# Nanobody design against 7,8-dihydroneopterin aldolase

The target was 7,8-dihydroneopterin aldolase from Mucilaginibacter.

Target sequence: MVKVALQGVKFFAYHGFYPEEQVLGNHFIIDVSVEFPQQHHYSDDEIAHTINYEQLYAMVDTEMCHTRKLLETVVQGIIDRVKVAYTFAEIIKVSITKQNPPLAGEVAASFIQITYHKPNDDLQ

Starting nanobody, numbered sequentially along the chain: QVQLVESGGGLVQVGGSLRLSCVVSGSISTFAAMGWYRQAPGKRREMVADIFFLGETEYAGSVKGRFTISRDNAKKTSYLQMNNVKPEDTGVYYCRLRPFGDYWGQGTQVTVSS

Predicted complex (target, then binder):
Amino acid sequence: MVKVALQGVKFFAYHGFYPEEQVLGNHFIIDVSVEFPQQHHYSDDEIAHTINYEQLYAMVDTEMCHTRKLLETVVQGIIDRVKVAYTFAEIIKVSITKQNPPLAGEVAASFIQITYHKPNDDLQ
Amino acid sequence: QVQLVESGGGLVQVGGSLRLSCVVSGSISTFAAMGWYRQAPGKRREMVADIFFLGETEYAGSVKGRFTISRDNAKKTSYLQMNNVKPEDTGVYYCRLRPFGDYWGQGTQVTVSS
Repeated sequence: MVKVALQGVKFFAYHGFYPEEQVLGNHFIIDVSVEFPQQHHYSDDEIAHTINYEQLYAMVDTEMCHTRKLLETVVQGIIDRVKVAYTFAEIIKVSITKQNPPLAGEVAASFIQITYHKPNDDLQ
Repeated sequence: QVQLVESGGGLVQVGGSLRLSCVVSGSISTFAAMGWYRQAPGKRREMVADIFFLGETEYAGSVKGRFTISRDNAKKTSYLQMNNVKPEDTGVYYCRLRPFGDYWGQGTQVTVSS
């Protein structure tokens, strides 16, 4: 299994359930990882089977530009884009960390993660 | 060197149409988003429209239904079609390229006469 990830991707964005959140904005951290089987091994130093970091970053950036009420919607949107672009992916993990969420108590961050597992056809 | 050059600005009467173009020169990521922003006298620069690398678009509420952004990746060009223009649309229009770098054009003046 090969794992490719973007870790600690920082954004200032306007996601939030309450209207004042969508005006003031907040700081977010995105982590995304994709796991897939190695197709084959070449000793000729050619690796054309990996995930493009720029494309992955662009997918994250695009979703962070579409203001949402629910952070789950943001995370699911990123997962859905990665699924379509990299159909060979077996595991996709996306998390969003919201700093200083508007809660009654002192909370440093809130956290949402969704994990996609490719359906296993071998159970037939 | 990445450079952005706007064209197509000028004087347009209320209710009229104008088409802005932005040509990008230099080496840029194929995954970059292209955008249009504007600044009226005495106001902050505001987003007008964005087009993302897969063709998805976003518009400011004040221009939705009247303006259309498009892109030609082969020509490295974005277009802003401005229809049914209003006096509030007067300002300097800037193209933007992001997030692989953050590049701006010098701007093109759009003036809506009543």

All structures and outcomes described here were predicted by a model, and none was measured.

## 1. Ser29 to Tyr

Changing the binder's Ser29 to Tyr was predicted to make binding far poorer than for the starting design, which served as the template. In the binding loop CDR1, Ser29 had formed a hydrogen bond with the target's Glu54. With tyrosine, the binder could not be placed reliably. Tyrosine also has a hydroxyl, but its ring probably carried that group too far out.

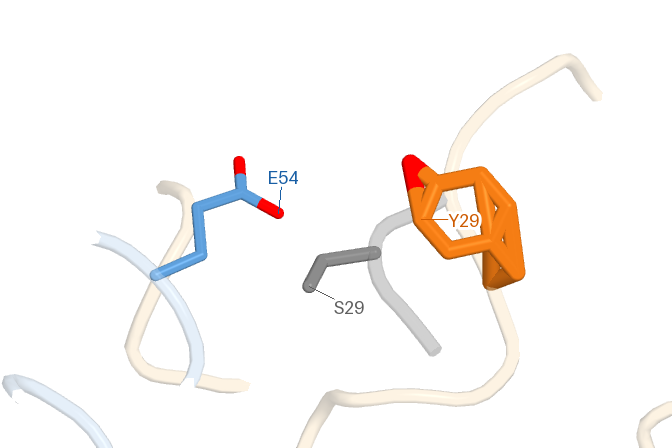
Ser29 to Tyr is overlaid on the template's pose, with the old side chain gray, the new one orange and target Glu54 blue. Here and below, any dashes link polar atoms that lie close in one sampled model; some don't hold up in repeat predictions, and the text doesn't count them.

## 2. Phe31 to Val

The modelled outcome of Phe31 to Val was a greatly destabilized complex. The CDR1 phenylalanine had rested against the target's Asn52, Glu54 and Gln55, and no dependable binding arrangement emerged without it. Even polar residues offer surfaces for a flat ring to cover, and valine, although hydrophobic, was probably too short to span them.

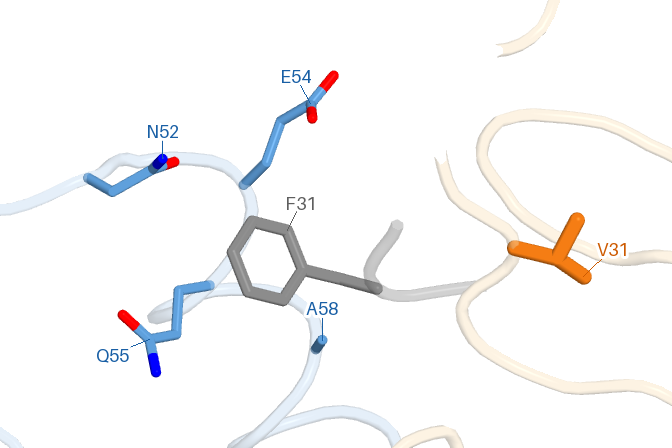
Phe31 to Val is overlaid on the template's pose beside target Asn52, Glu54, Gln55 and Ala58.

## 3. Arg98 to Glu

For Arg98 to Glu, the prediction was much worse binding. Arg98, in the binder's CDR3, had made a salt bridge with the target's Asp61. The new design's position on the target was uncertain, but reversing the charge would be expected to turn that attraction into repulsion.

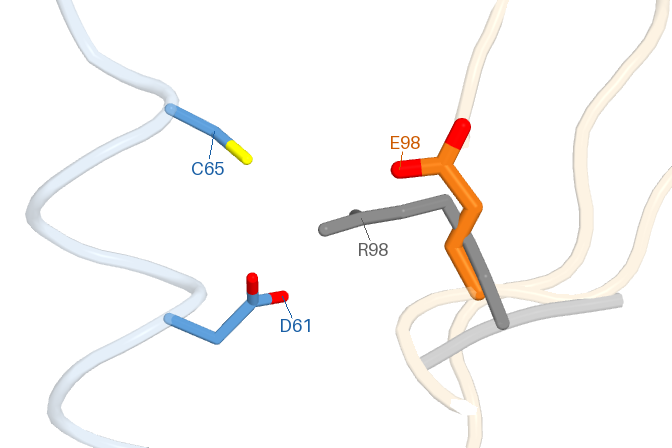
Arg98 to Glu is shown in the template's pose with target Asp61 and Cys65.

## 4. Phe100 to Lys

With Phe100 changed to Lys, computed binding was far weaker than for the template. This CDR3 ring had lain against Glu54, Tyr57 and Ala58 on a target helix. Lysine could in principle pair with that glutamate, yet no convincing complex resulted. A flexible, charged chain was probably a poor substitute for a broad nonpolar face.

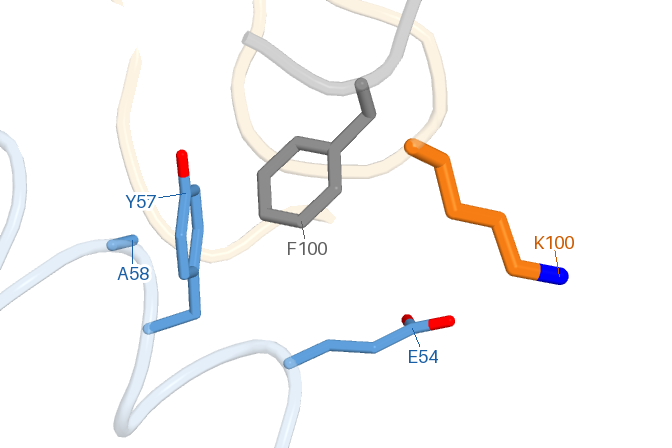
Phe100 to Lys is shown with target Glu54, Tyr57 and Ala58.

## 5. Phe31 to Gln

When Phe31 was changed to Gln, binding was expected to be much poorer. Glutamine's amide might seem a natural partner for the target's Asn52, Glu54 and Gln55, but the model could not settle on a binding mode. This suggested that matching the polarity of the patch could not replace the ring's packing.

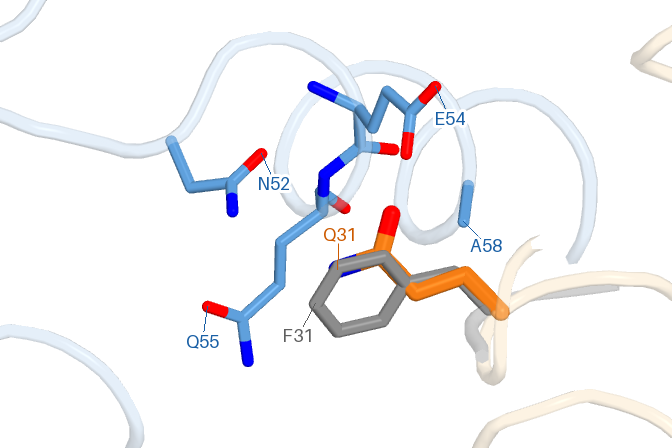
Phe31 to Gln is superimposed on the template's pose near target Asn52, Glu54, Gln55 and Ala58.

## 6. Phe100 to Trp

Phe100 to Trp severely destabilized the predicted complex. The side chain stayed aromatic, yet the fit against the target's Glu54, Tyr57 and Ala58 gave way to an uncertain placement. Tryptophan's double ring may have been too bulky for the space between CDR3 and the helix.

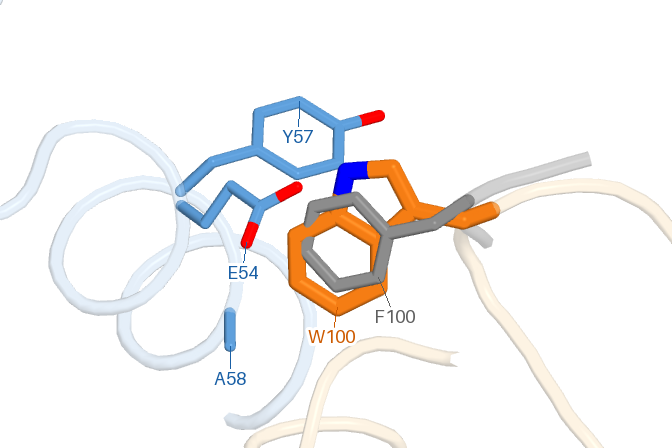
Phe100 to Trp appears beside target Glu54, Tyr57 and Ala58.

## 7. Ser29 to Asp

The model's call on Ser29 to Asp was far worse binding. Serine could donate a hydrogen bond to the target's Glu54, whereas aspartate normally cannot and would bring a like charge close to it. No trustworthy structure emerged, but this result and the tyrosine one together suggested a need for a small hydrogen bond donor.

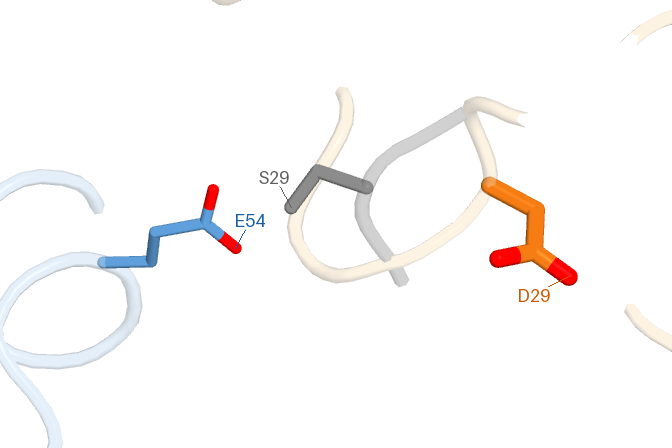
Ser29 to Asp is laid onto the template's pose next to target Glu54.

## 8. Phe31 to His

With Phe31 changed to His, predicted binding fell far below the template's. Histidine offered a flat ring for the target's Asn52, Glu54 and Gln55, but the binder's position was again unresolved. Its ring is smaller and more polar than phenylalanine's, so aromatic character alone appeared insufficient.

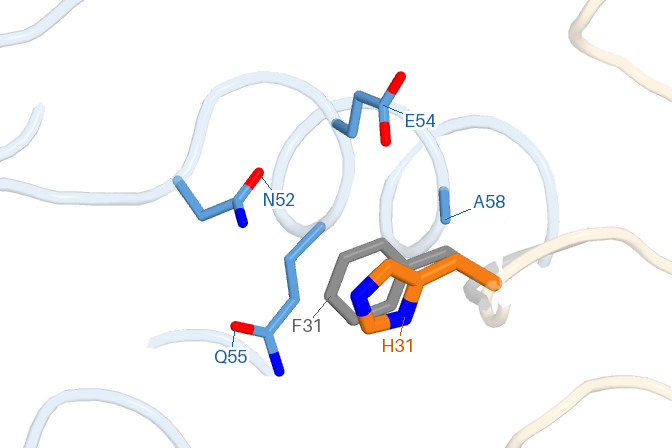
Phe31 to His is shown in the template's pose with target Asn52, Glu54, Gln55 and Ala58.

## 9. Glu58 to Tyr

Changing the binder's Glu58 to Tyr was predicted to give comparable binding, and the template was kept. This CDR2 glutamate had both touched and hydrogen bonded to His66, in a target loop. Tyrosine retained the packing without the hydrogen bond. Either that bond contributed little, or the ring or the loss of charge compensated for it.

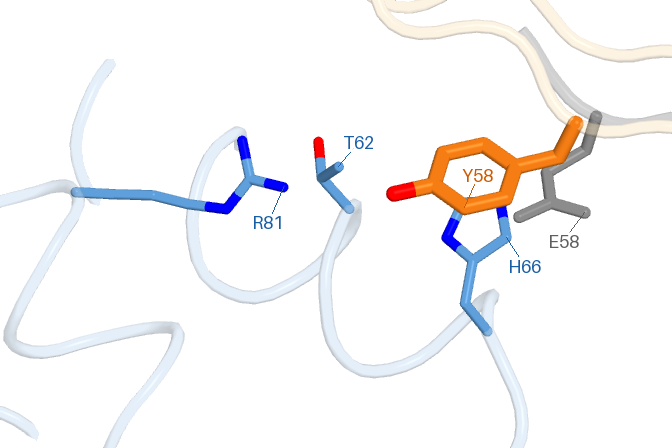
Glu58 to Tyr is shown with target Thr62, His66 and Arg81.

## 10. Pro99 to Trp

The computed outcome of Pro99 to Trp was a much less stable complex. In CDR3, Pro99 had nestled against the target's Tyr57 and Asp61, while the tryptophan design had no well-defined placement. Proline is compact and restricts the backbone, so the change may have crowded the helix, altered the loop's shape, or both.

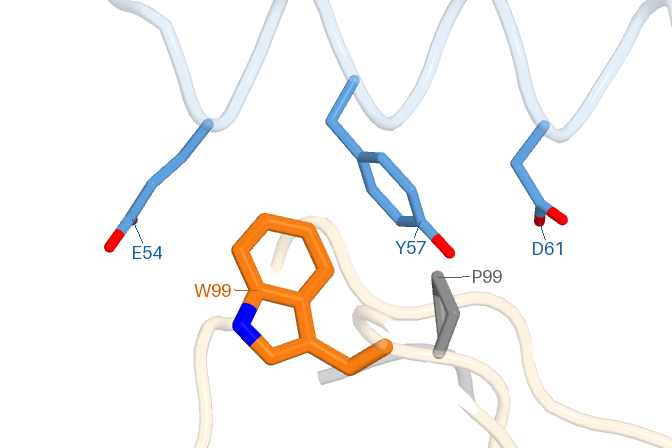
Pro99 to Trp appears with target Glu54, Tyr57 and Asp61.

## 11. Arg98 to Lys

For Arg98 to Lys, the prediction was far worse binding. The positive charge remained, but the model gave no reliable complex in which to look for the salt bridge to the target's Asp61. Arginine reaches farther, and its flat guanidinium group can engage both carboxylate oxygens, so geometry probably mattered as well as charge.

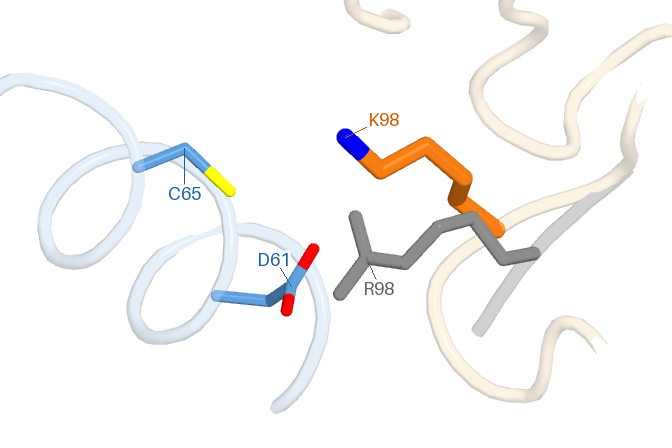
Arg98 to Lys is overlaid on the template's pose near target Asp61 and Cys65.

## 12. Phe100 to Gly

With Phe100 changed to Gly, modelled binding was much weaker than for the template. Glycine left no side chain to cover the target's Glu54, Tyr57 and Ala58, and the binding mode became uncertain. It may also have loosened CDR3. Alongside lysine and tryptophan, it pointed to a site suited to a nonpolar ring of phenylalanine's size.

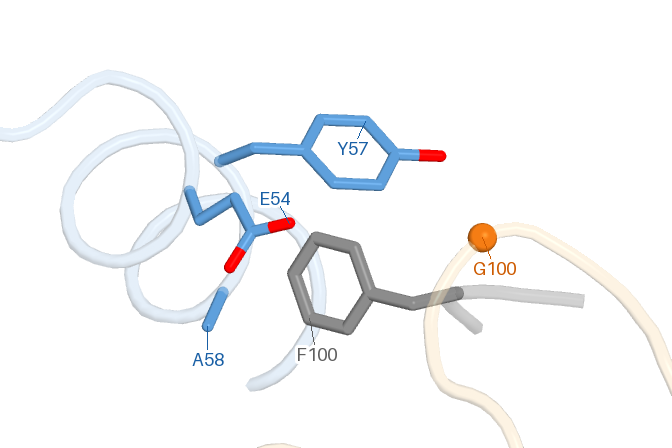
Phe100 to Gly is laid onto the template's pose beside target Glu54, Tyr57 and Ala58.

## 13. Phe31 to Thr

When Phe31 was changed to Thr, binding was expected to be far poorer. Threonine resembles valine in shape but has a hydroxyl that might bond to the target's Asn52, Glu54 or Gln55. Still, no credible arrangement emerged. Valine, glutamine, histidine and threonine all lacked a broad hydrophobic ring, which plausibly explained their shared outcome.

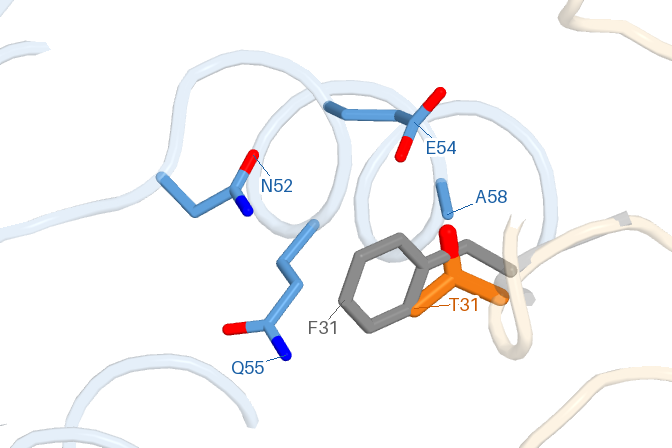
Phe31 to Thr is shown with target Asn52, Glu54, Gln55 and Ala58.

## 14. Glu58 to Arg

The model's call on Glu58 to Arg was far better binding, and this design became the template. Where glutamate had engaged the target's His66, arginine lay against the target's Cys65 and hydrogen bonded to its backbone.

Cys65 sat where a helix gave way to a loop, a place where backbone carbonyls are often free to accept hydrogen bonds from a long, positive side chain. Since tyrosine had removed the negative charge without a clear benefit, the gain probably came from what arginine added.

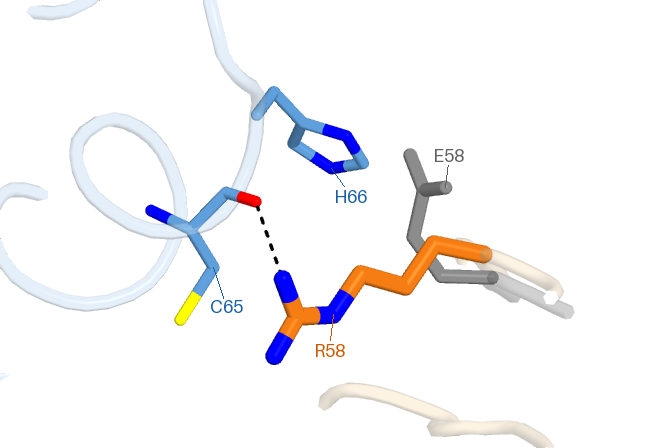
Glu58 to Arg appears beside target Cys65 and His66.

## 15. Phe52 to Ser

With the binder's Phe52 changed to Ser, predicted binding was far weaker than for the new template carrying Arg58. The CDR2 ring had covered the target's Thr62 and Cys65, whereas serine only grazed Thr62. Threonine's methyl group and cysteine's sulfur suit a nonpolar partner, and losing that packing was the likely cost.

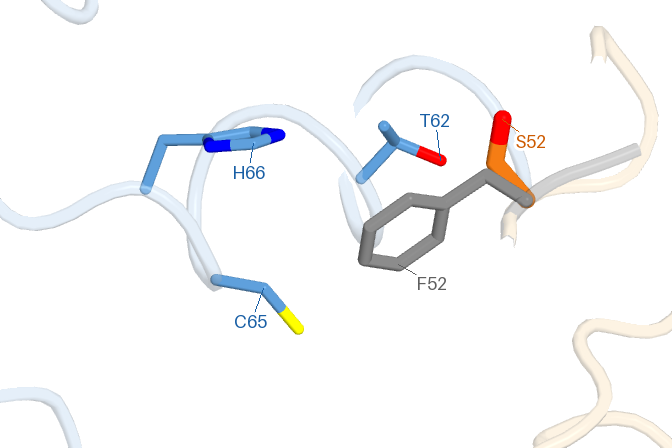
Phe52 to Ser is shown with target Thr62, Cys65 and His66.

## 16. Pro99 to Ser

Pro99 to Ser strongly destabilized the modelled complex. Proline had touched the target's Tyr57 and Asp61, but serine made no consistent contact. The binder's neighboring Phe100 also lost its packing against the target's Tyr57 and Ala58. Proline therefore seemed to hold that ring in position, a role that could also explain the tryptophan result.

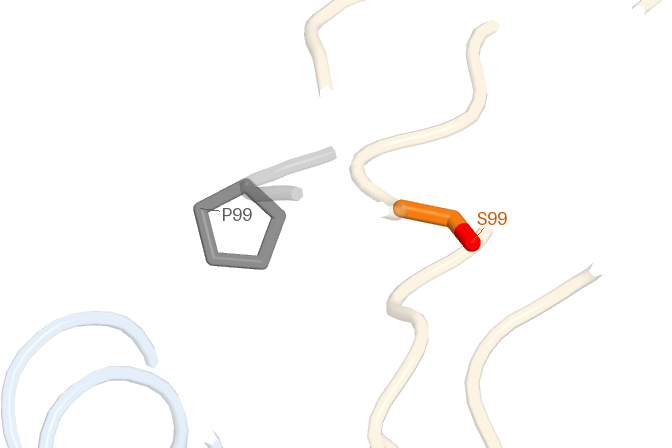
Pro99 to Ser is shown with the template laid onto the new pose and no target residue near enough to draw.

## 17. Arg98 to Asn

For Arg98 to Asn, the prediction was much worse binding. Short, neutral asparagine could not reproduce the salt bridge to the target's Asp61, and the binder's placement was doubtful. As with glutamate and lysine, the result suggested that this position needed arginine's combination of charge, reach and shape.

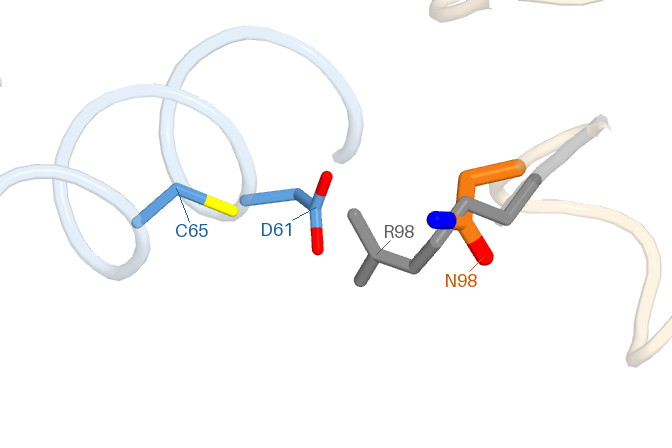
Arg98 to Asn is superimposed on the template's pose with target Asp61 and Cys65.

## 18. Phe52 to Thr

With the binder's Phe52 changed to Thr, computed binding dropped far below the template's. No dependable complex emerged to show what became of the contacts with the target's Thr62 and Cys65. Threonine is only a methyl group larger than serine, and was probably also too small and polar to replace the ring.

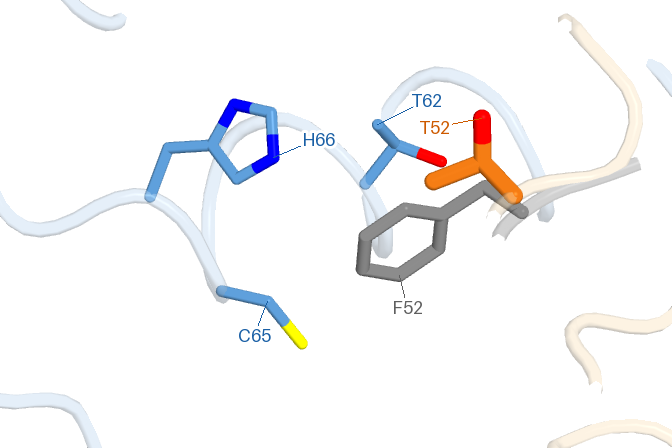
Phe52 to Thr appears with target Thr62, Cys65 and His66.

## 19. Glu56 to Asp

Changing Glu56 to Asp was predicted to make binding better, and the change was carried forward. In the template, this CDR2 glutamate had formed a salt bridge with the target's Arg81 and had both touched and hydrogen bonded to the target's His66. Aspartate kept the salt bridge and hydrogen bond but gave up the packing.

Elsewhere, the binder's Phe52 gained contact with His66, and its Phe53 with the target's Met59. Shortening the acid by a methylene group may have let CDR2 settle closer while preserving its polar interactions.

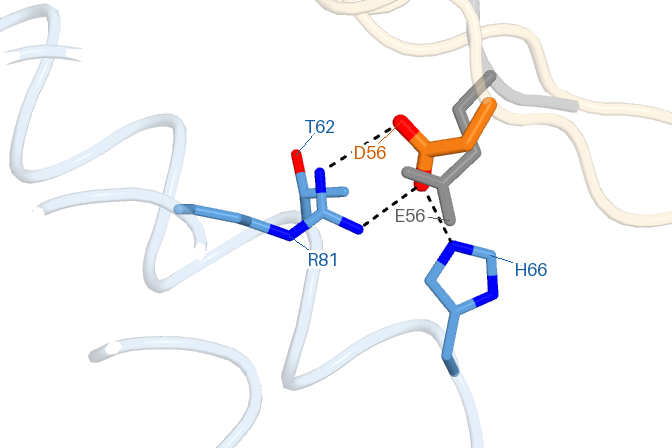
Glu56 to Asp is shown with target Thr62, His66 and Arg81.

## The resulting design

The best design combined Glu58 to Arg with Glu56 to Asp. It was predicted to bind far better than the starting nanobody, and its interface was modelled with confidence.

Final sequence: QVQLVESGGGLVQVGGSLRLSCVVSGSISTFAAMGWYRQAPGKRREMVADIFFLGDTRYAGSVKGRFTISRDNAKKTSYLQMNNVKPEDTGVYYCRLRPFGDYWGQGTQVTVSS

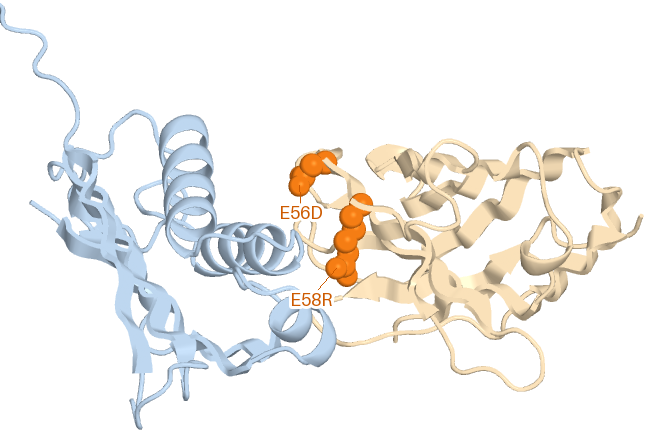
The whole final complex is shown with the target pale blue, the binder pale orange, and the changed side chains Asp56 and Arg58 as orange spheres.

## What the target wanted from a binder

The predictions favored phenylalanine rings spread over a mostly helical target surface. The binder's Phe31 covered target Asn52, Glu54 and Gln55, its Phe100 covered Glu54, Tyr57 and Ala58, and its Phe52 covered Thr62, Cys65 and His66. The binder's Phe53 met target Gln55, Ala58 and Met59, although it was never varied. Compact, rigid Pro99 appeared to support Phe100 in CDR3 while touching target Tyr57 and Asp61.

Among the binder's polar residues, the predictions favored a small donor, Ser29, for target Glu54, and Arg98 for target Asp61. The improvements both lay in CDR2, with a long, positive Arg58 reaching the backbone of target Cys65 and a short, acidic Asp56 engaging target His66 and Arg81.

The predictions argued against replacing the tested rings with small or polar side chains, enlarging Phe100 or Ser29, removing Pro99, or placing acids at binder positions 29 and 98, opposite the target's own. Even conservative changes such as Arg98 to Lys and Phe100 to Trp were costly in the model, so length and shape appeared to matter alongside chemical class.